A phenylalanine on a loop of the target, a Zn-dependent protease, stood out at the site where a 64-residue minibinder was modelled. Nothing was measured in a laboratory; every structure and outcome came from computational prediction.

Target sequence: MCRKMNNRIFESILLCALFLLMGSCKKSTPVSTTTEQKSAVPVVCVYTLGAVNENLQRAMMDSLRVHYPKCRMVGNIHLPDSALTTERNDHKRYRADVLNKVLCHYKSDSTIVVGLTQADIGLDNFRGRAHSGIMGLASGIGTGVAVFSSYRPHGNGQLFSVMLHELGHAQGLRHCPDIKCMMQNAKGGNPFRKTNVFCDKCKKYMESKHWKL

Starting binder sequence: MYKLLNIQYEEWYIYDEETKSLYEVDEEDALAFKSAEELRAFLDENVPESQLDSLFNTEIVKVD

Predicted structure:
Amino acid sequence: MCRKMNNRIFESILLCALFLLMGSCKKSTPVSTTTEQKSAVPVVCVYTLGAVNENLQRAMMDSLRVHYPKCRMVGNIHLPDSALTTERNDHKRYRADVLNKVLCHYKSDSTIVVGLTQADIGLDNFRGRAHSGIMGLASGIGTGVAVFSSYRPHGNGQLFSVMLHELGHAQGLRHCPDIKCMMQNAKGGNPFRKTNVFCDKCKKYMESKHWKL
Amino acid sequence: MYKLLNIQYEEWYIYDEETKSLYEVDEEDALAFKSAEELRAFLDENVPESQLDSLFNTEIVKVD
Repeated sequence: MCRKMNNRIFESILLCALFLLMGSCKKSTPVSTTTEQKSAVPVVCVYTLGAVNENLQRAMMDSLRVHYPKCRMVGNIHLPDSALTTERNDHKRYRADVLNKVLCHYKSDSTIVVGLTQADIGLDNFRGRAHSGIMGLASGIGTGVAVFSSYRPHGNGQLFSVMLHELGHAQGLRHCPDIKCMMQNAKGGNPFRKTNVFCDKCKKYMESKHWKL
Repeated sequence: MYKLLNIQYEEWYIYDEETKSLYEVDEEDALAFKSAEELRAFLDENVPESQLDSLFNTEIVKVD
């Protein structure tokens, strides 16, 4: 259960639905939000899933540290067999939603958790086919958990843009209608070749979440 | 009525005939049909395959 529940104040009433065992971070928490919690700035905790090249890890952490200094490469998690699917031509792909469920076990109220893999990741699409390949997925809006993959992006700059896009979702941003914004819906394409910035509204939101953009 | 919903992000969709594309909107503005079958047929006929393939965790749901 990916619960944000070890929340404290204001966490209160969740009628035992802690989270249980359930599949999503419905955080949890509490009810409402915003409030206050004099909050500490959360730590962005990066995990690798499966084998990931050390130079790639370092490149992602170097870029992340410039924009969000309170971050850490924490460790490696095995890619679970339960996430594995086999596509046409024996191409292997891991279910991003299952990877996010694993990552949710590492989330706490003081952290944001993001997984980096080199494996291809995917999810079922509306047409009911086995997995479509995707570049990343947040476990939900504002849940503080996401996964992204270097399999499809071209180069470290695009990969970092994917990480930022998913962290934007994980910290509360939905898709943005501005086609020049990093939070636009890709609609099956790869907008990160042309767009690598947040629009002013999304940028101000991320800065309120302690990002230096 | 039946509408298209991305359950992951709670995003609803409207269809724009000029661009032949779906766009995210609030529920009250979303494309609606009286049956799920009519909505699915509309999507299959009018929305490009590449966009339909990009709709993950998206379902046709009944709303009141």

That phenylalanine, target F126, shared the site with the basic residues R127, R174 and K187 and the histidines H169 and H175. Each candidate was made by editing the running best, initially the starting binder.

## Candidate 1: E24Y and L55S

Binder E24 hydrogen-bonded to target N185, while binder L55 lay against target F126 and bonded to it backbone to backbone. The double edit was classified as strongly affinity-reducing in the prediction. The candidate could not be placed reliably on the target. Losing either the carboxylate or the nonpolar leucine side chain may have been responsible.

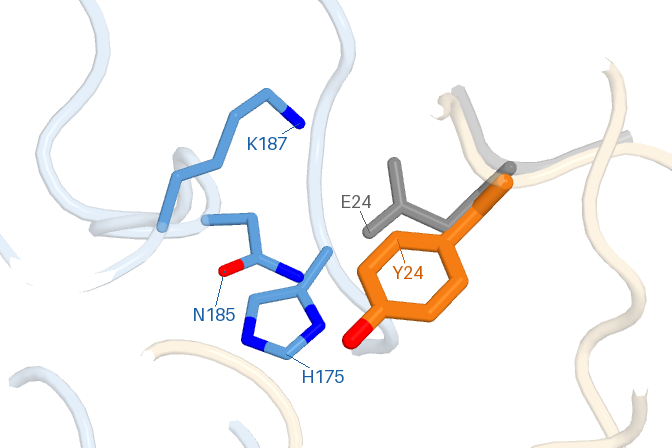
E24Y is shown with target H175, N185 and K187, with the old side chain in gray, the new one in orange and target residues in blue. Here and below, any dashes link polar atoms that lie close in one sampled model; a bond that most other predictions lack is treated as absent in the text.

## Candidate 2: E24H and D53Q

Binder E24, the partner of target N185, was edited along with D53, which formed a salt bridge with target R127 and bonded through its backbone to target N125. Predicted association was heavily disfavored relative to the running best. No dependable binding geometry emerged. Both edits removed negative charge, plausibly a drawback at this basic site.

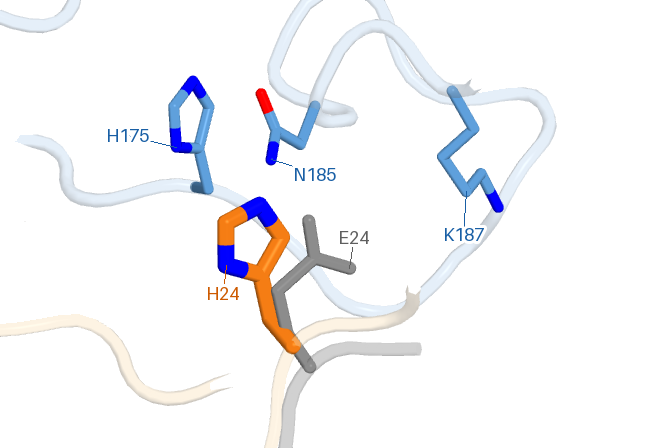
E24H is shown with target H175, N185 and K187.

## Candidate 3: Y9N

Binder Y9 reached from a loop to rest against target G140, I141, H169 and H175. Its hydroxyl bonded to the backbone of target A138, and its own backbone to target R174. Y9N was predicted to yield a far looser binder, with no trustworthy placement. Asparagine was probably too small to fill the space of the ring or reach the hydroxyl's partner.

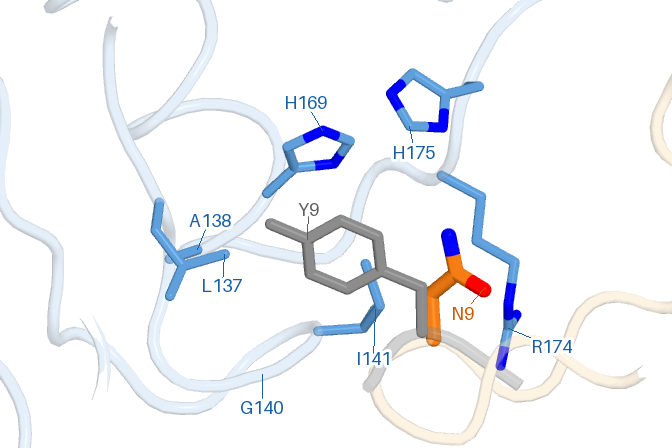
Y9N is shown with target A138, G140, I141, H169, R174 and H175.

## Candidate 4: D44E and F56V

Binder D44, in the first helix, had no consistent target contact, and loop residue F56 leaned on target L123. Modelling suggested that the binder gained affinity upon these edits, and both were carried forward. E44 formed a salt bridge with target R127, V56 kept the L123 contact, and binder Y23 now met target K187. Glutamate's longer reach offered a likely explanation, although the smaller valine may also have helped.

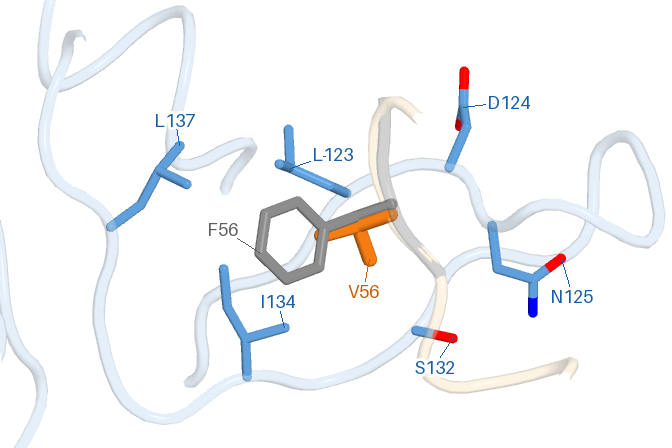
F56V is shown with target L123, N125, S132 and I134.

## Candidate 5: D16N, E44D, V56F and T58S

In the binder, D16 had no regular partner, E44 paired with target R127, V56 touched target L123, and T58 grazed target F126. The set was computed to be affinity-reducing. D44 lost the salt bridge, and binder L22 lost its backbone bond to target K187, while N16 and S58 behaved like their predecessors. F56 spread across target L123, N125, S132 and I134, so wider contact at one position did not ensure a better design. Undoing the previous edits was a plausible cause.

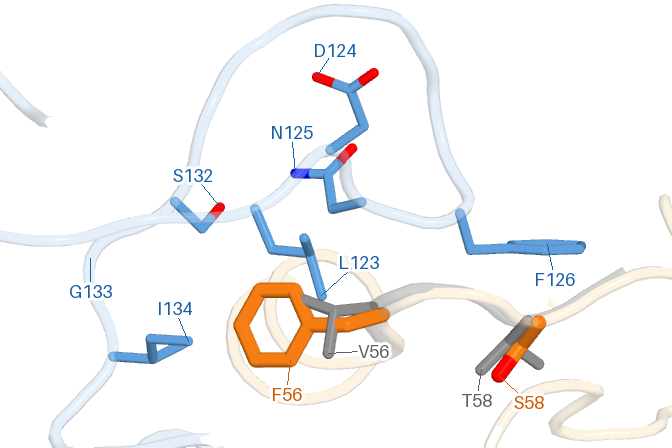
V56F and T58S are shown with target L123, N125, F126, S132 and I134.

## Candidate 6: Y23W

Binder Y23, on the third strand, rested against target K187. With Y23W, modelled association was favored over the running best, and the edit was kept. Tryptophan preserved that contact and extended to target P177 and I179. Its larger ring system probably covered a nonpolar patch that tyrosine left exposed.

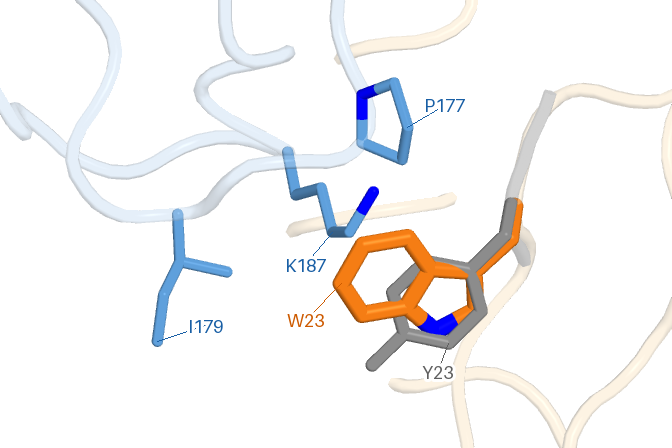
Y23W is shown with target P177, I179 and K187.

## Candidate 7: Q51K

Binder Q51, in the second helix, lay alongside target K187. Q51K yielded a looser binder in the prediction. The new lysine only brushed K187, suggesting that repulsion between like charges had displaced a useful neutral contact.

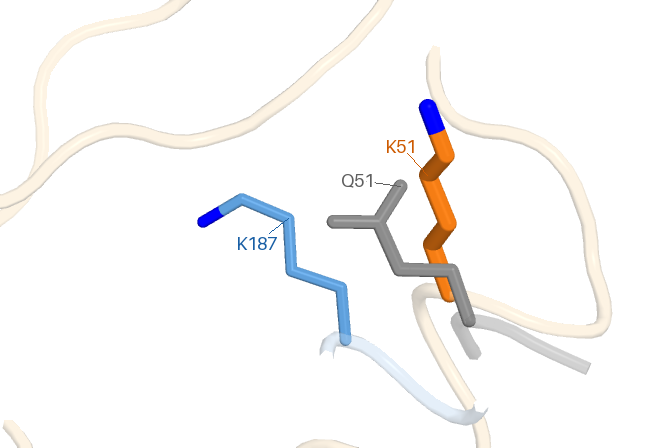
Q51K is shown with target K187.

## Candidate 8: L43I and D53N

Binder L43 contacted target F126, while binder D53 paired with target R127 and, in this running best, bonded through its backbone to target S132. Modelling suggested that the binder roughly retained its affinity, and neither edit was adopted. I43 still met F126, and N53 kept the backbone bond, but the salt bridge disappeared, as did the contact of binder L52 with F126. Those interactions were either dispensable or compensated for.

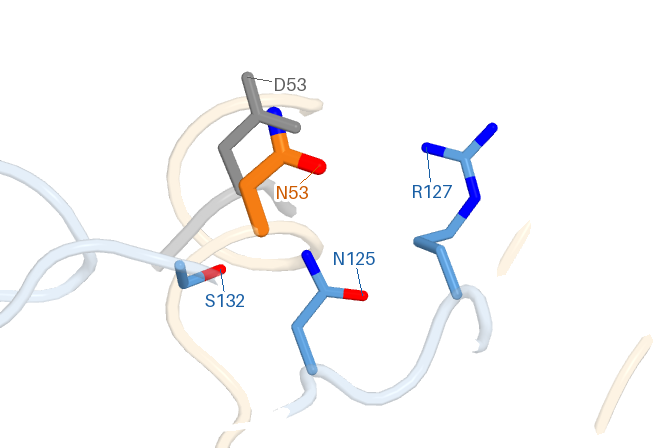
D53N is shown with target N125, R127 and S132.

## Candidate 9: L4A, Y13F, E44D and L55S

Binder L4 and L55 both pressed against target F126, whereas Y13 and E44 at this stage only skimmed target N185 and R127, respectively. The prediction classed the combination as sharply affinity-reducing. It gave no credible arrangement of the complex. Stripping hydrophobic cover from F126 was a reasonable explanation, though no edit could be singled out.

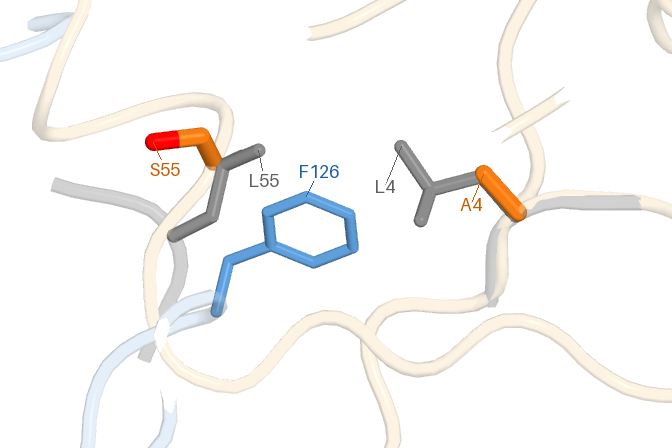
L55S and L4A are shown with target F126.

## Candidate 10: I7V and D53N

Binder I7 sat in a loop without lasting target contact, and D53 held its salt bridge to target R127 and backbone bond to target S132. Association was predicted to be favored over the running best, and both edits were carried forward. N53 hydrogen-bonded to R127, and its backbone engaged target N125 as well as S132. V7 still lacked a partner, while binder Q8 settled against target S139 and binder S54 eased away from target K187. Since D53N had brought no gain alongside L43I, its value apparently depended on context, or I7V helped indirectly.

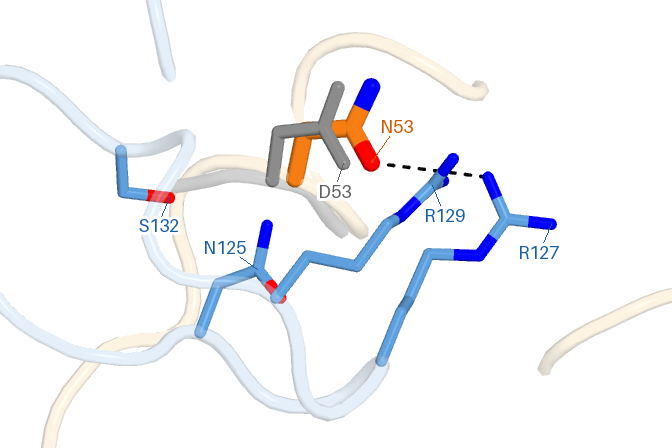
D53N is shown with target N125, R127, R129 and S132.

## Candidate 11: Q8I and D16N

Binder Q8 touched target S139 and hydrogen-bonded to its backbone, while D16 had no persistent contact. These edits yielded a binder predicted to be about equivalent to the running best, which stayed in place. I8 only grazed target A138, S139 and G140. Elsewhere, binder S54 bonded to the backbone of target G188 and binder V56 reached target I134, possibly offsetting the lost glutamine bond.

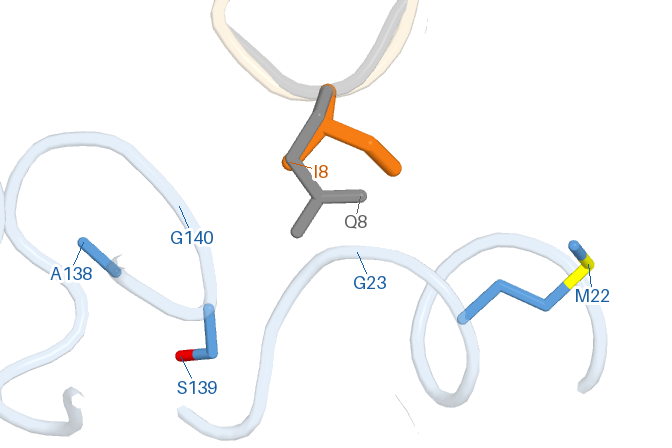
Q8I is shown with target A138, S139 and G140.

## Candidate 12: E10D, L52G, N53G and N57V

Binder E10 formed a salt bridge with target R174, L52 lay against target R127, and N53 bonded to target N125, R127 and S132. Binder N57 lightly touched target L123, D124 and L137. The candidate was classified as severely affinity-reducing by computation. Its position on the target was unresolved. Adjacent glycines may have destabilized the second helix while removing side chains that held R127.

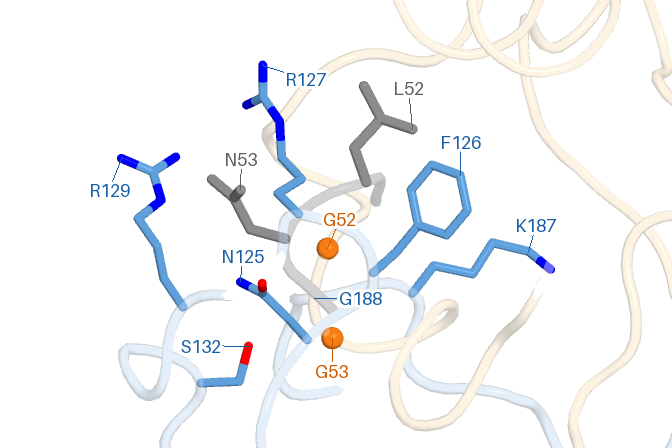
N53G and L52G are shown with target N125, F126, R127 and S132.

## Candidate 13: W23Y

Binder W23 spanned target P177, I179 and K187. For the binder carrying W23Y, computed association was strongly disfavored relative to the running best. Tyrosine reached only K187, which also gained a contact from binder S54 and lost its bond to the backbone of binder L22. Together with candidate 6, this isolated reversal supported the inference that covering P177 and I179 mattered.

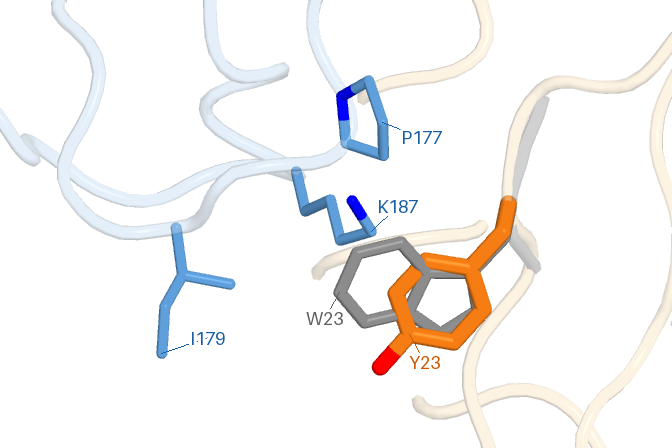
W23Y is shown with target P177, I179 and K187.

## Candidate 14: Y9E, E24N, S54E and N57F

Binder Y9 sat among target A138, G140, I141, H169, R174 and H175, and E24 engaged target H175 and N185. Binder S54 made glancing contact with target K187 and G188, as did N57 with target L123, D124 and L137. The edits were predicted to yield a much looser binder, and no reliable complex was obtained. Given candidate 3, losing the tyrosine could have sufficed, but the other edits may have contributed.

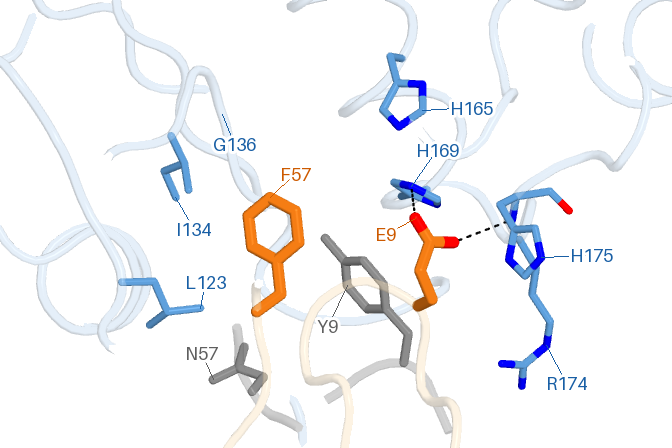
Y9E and N57F are shown with target L123, I134, H165, H169, R174 and H175.

## Candidate 15: Y13I and E44D

Binder Y13, on the second strand, scarcely reached target N185, while E44 formed a salt bridge with target R127. Modelling suggested that the binder lost much of its affinity upon these edits. Its placement was too uncertain to assign contacts. Aspartate may have fallen short of R127, or Y13 may have supported the binder's fold, since its marginal target contact explained little.

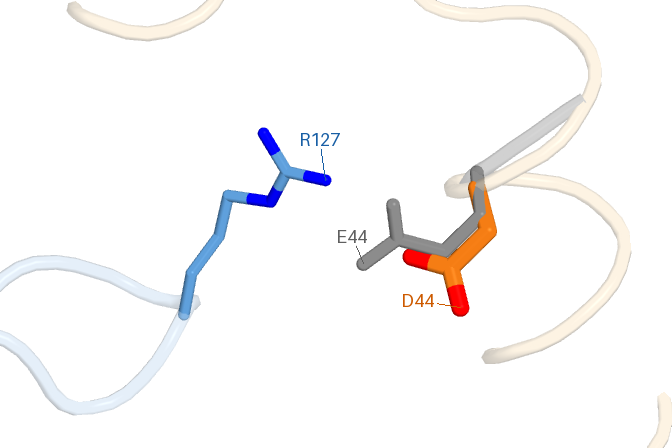
E44D is shown with target R127.

## Candidate 16: Q8I, D16N, P48T and L55M

Binder Q8 engaged target S139, D16 and P48 lacked stable target contacts, and L55 held target F126 through both side chain and backbone. The set was classified as affinity-enhancing in the prediction, and all four edits were kept. M55 preserved both kinds of interaction, I8 skimmed target L137 through G140, and N16 and T48 had no steady partners.

Elsewhere, binder Y9 gained contact with target L137, binder S21 met target K187, and the backbone of binder E10 bonded to target R174. Binder E11 lost contact with R174, and binder L22 lost its bond to K187. Because Q8I and D16N together had been neutral, the gain probably involved P48T, L55M or both, though the contacts did not reveal how.

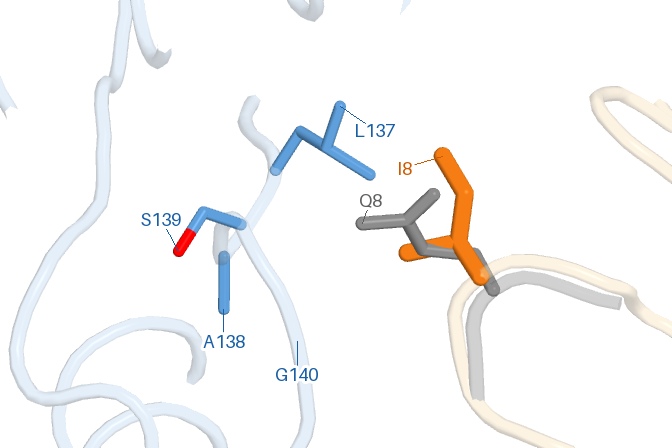
Q8I is shown with target L137, A138, S139 and G140.

## The resulting design

Candidate 16 was the overall best, with a confidently modelled interface and far better predicted binding than the starting binder. It carried I7V, Q8I, D16N, Y23W, D44E, P48T, D53N, L55M and F56V.

Final binder sequence: MYKLLNVIYEEWYIYNEETKSLWEVDEEDALAFKSAEELRAFLEENVTESQLNSMVNTEIVKVD

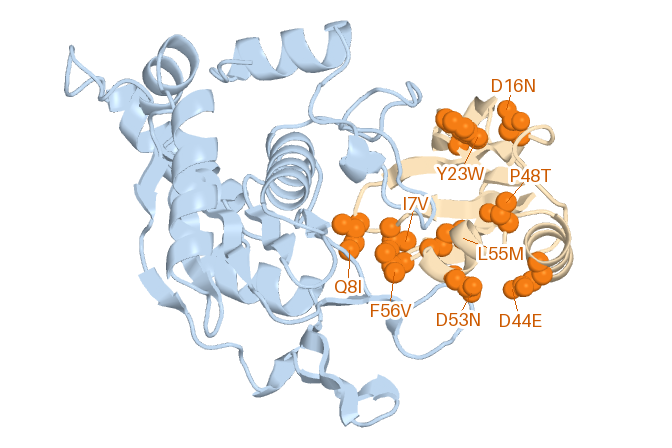
The whole final complex is shown with the target in pale blue, the binder in pale orange and side chains that differ from the start as orange spheres.

The predictions most clearly favored two aromatic binder residues, each tested by an isolated edit: tyrosine at position 9, against target H169 and H175, and tryptophan at 23, across target P177, I179 and K187. Another isolated edit favored neutral glutamine over lysine at binder position 51, beside K187.

The other preferences rested on contacts and grouped edits. Target F126 was surrounded by binder L4, R40, L43, M55 and I60, suggesting a need for largely nonpolar cover, with leucine or methionine at 55. Target R127 was held by binder glutamates at 44 and 49, leucine at 52 and asparagine or aspartate at 53. Binder E11 and E24 supplied hydrogen bonds around target H175 and N185, and valine at 56 sufficed against target L123 and I134.

The predictions argued against shrinking either aromatic anchor or placing positive charge at binder position 51. With less certainty, they also disfavored serine at 55, aspartate at 44, replacement of E24 and glycines in the binder's second helix.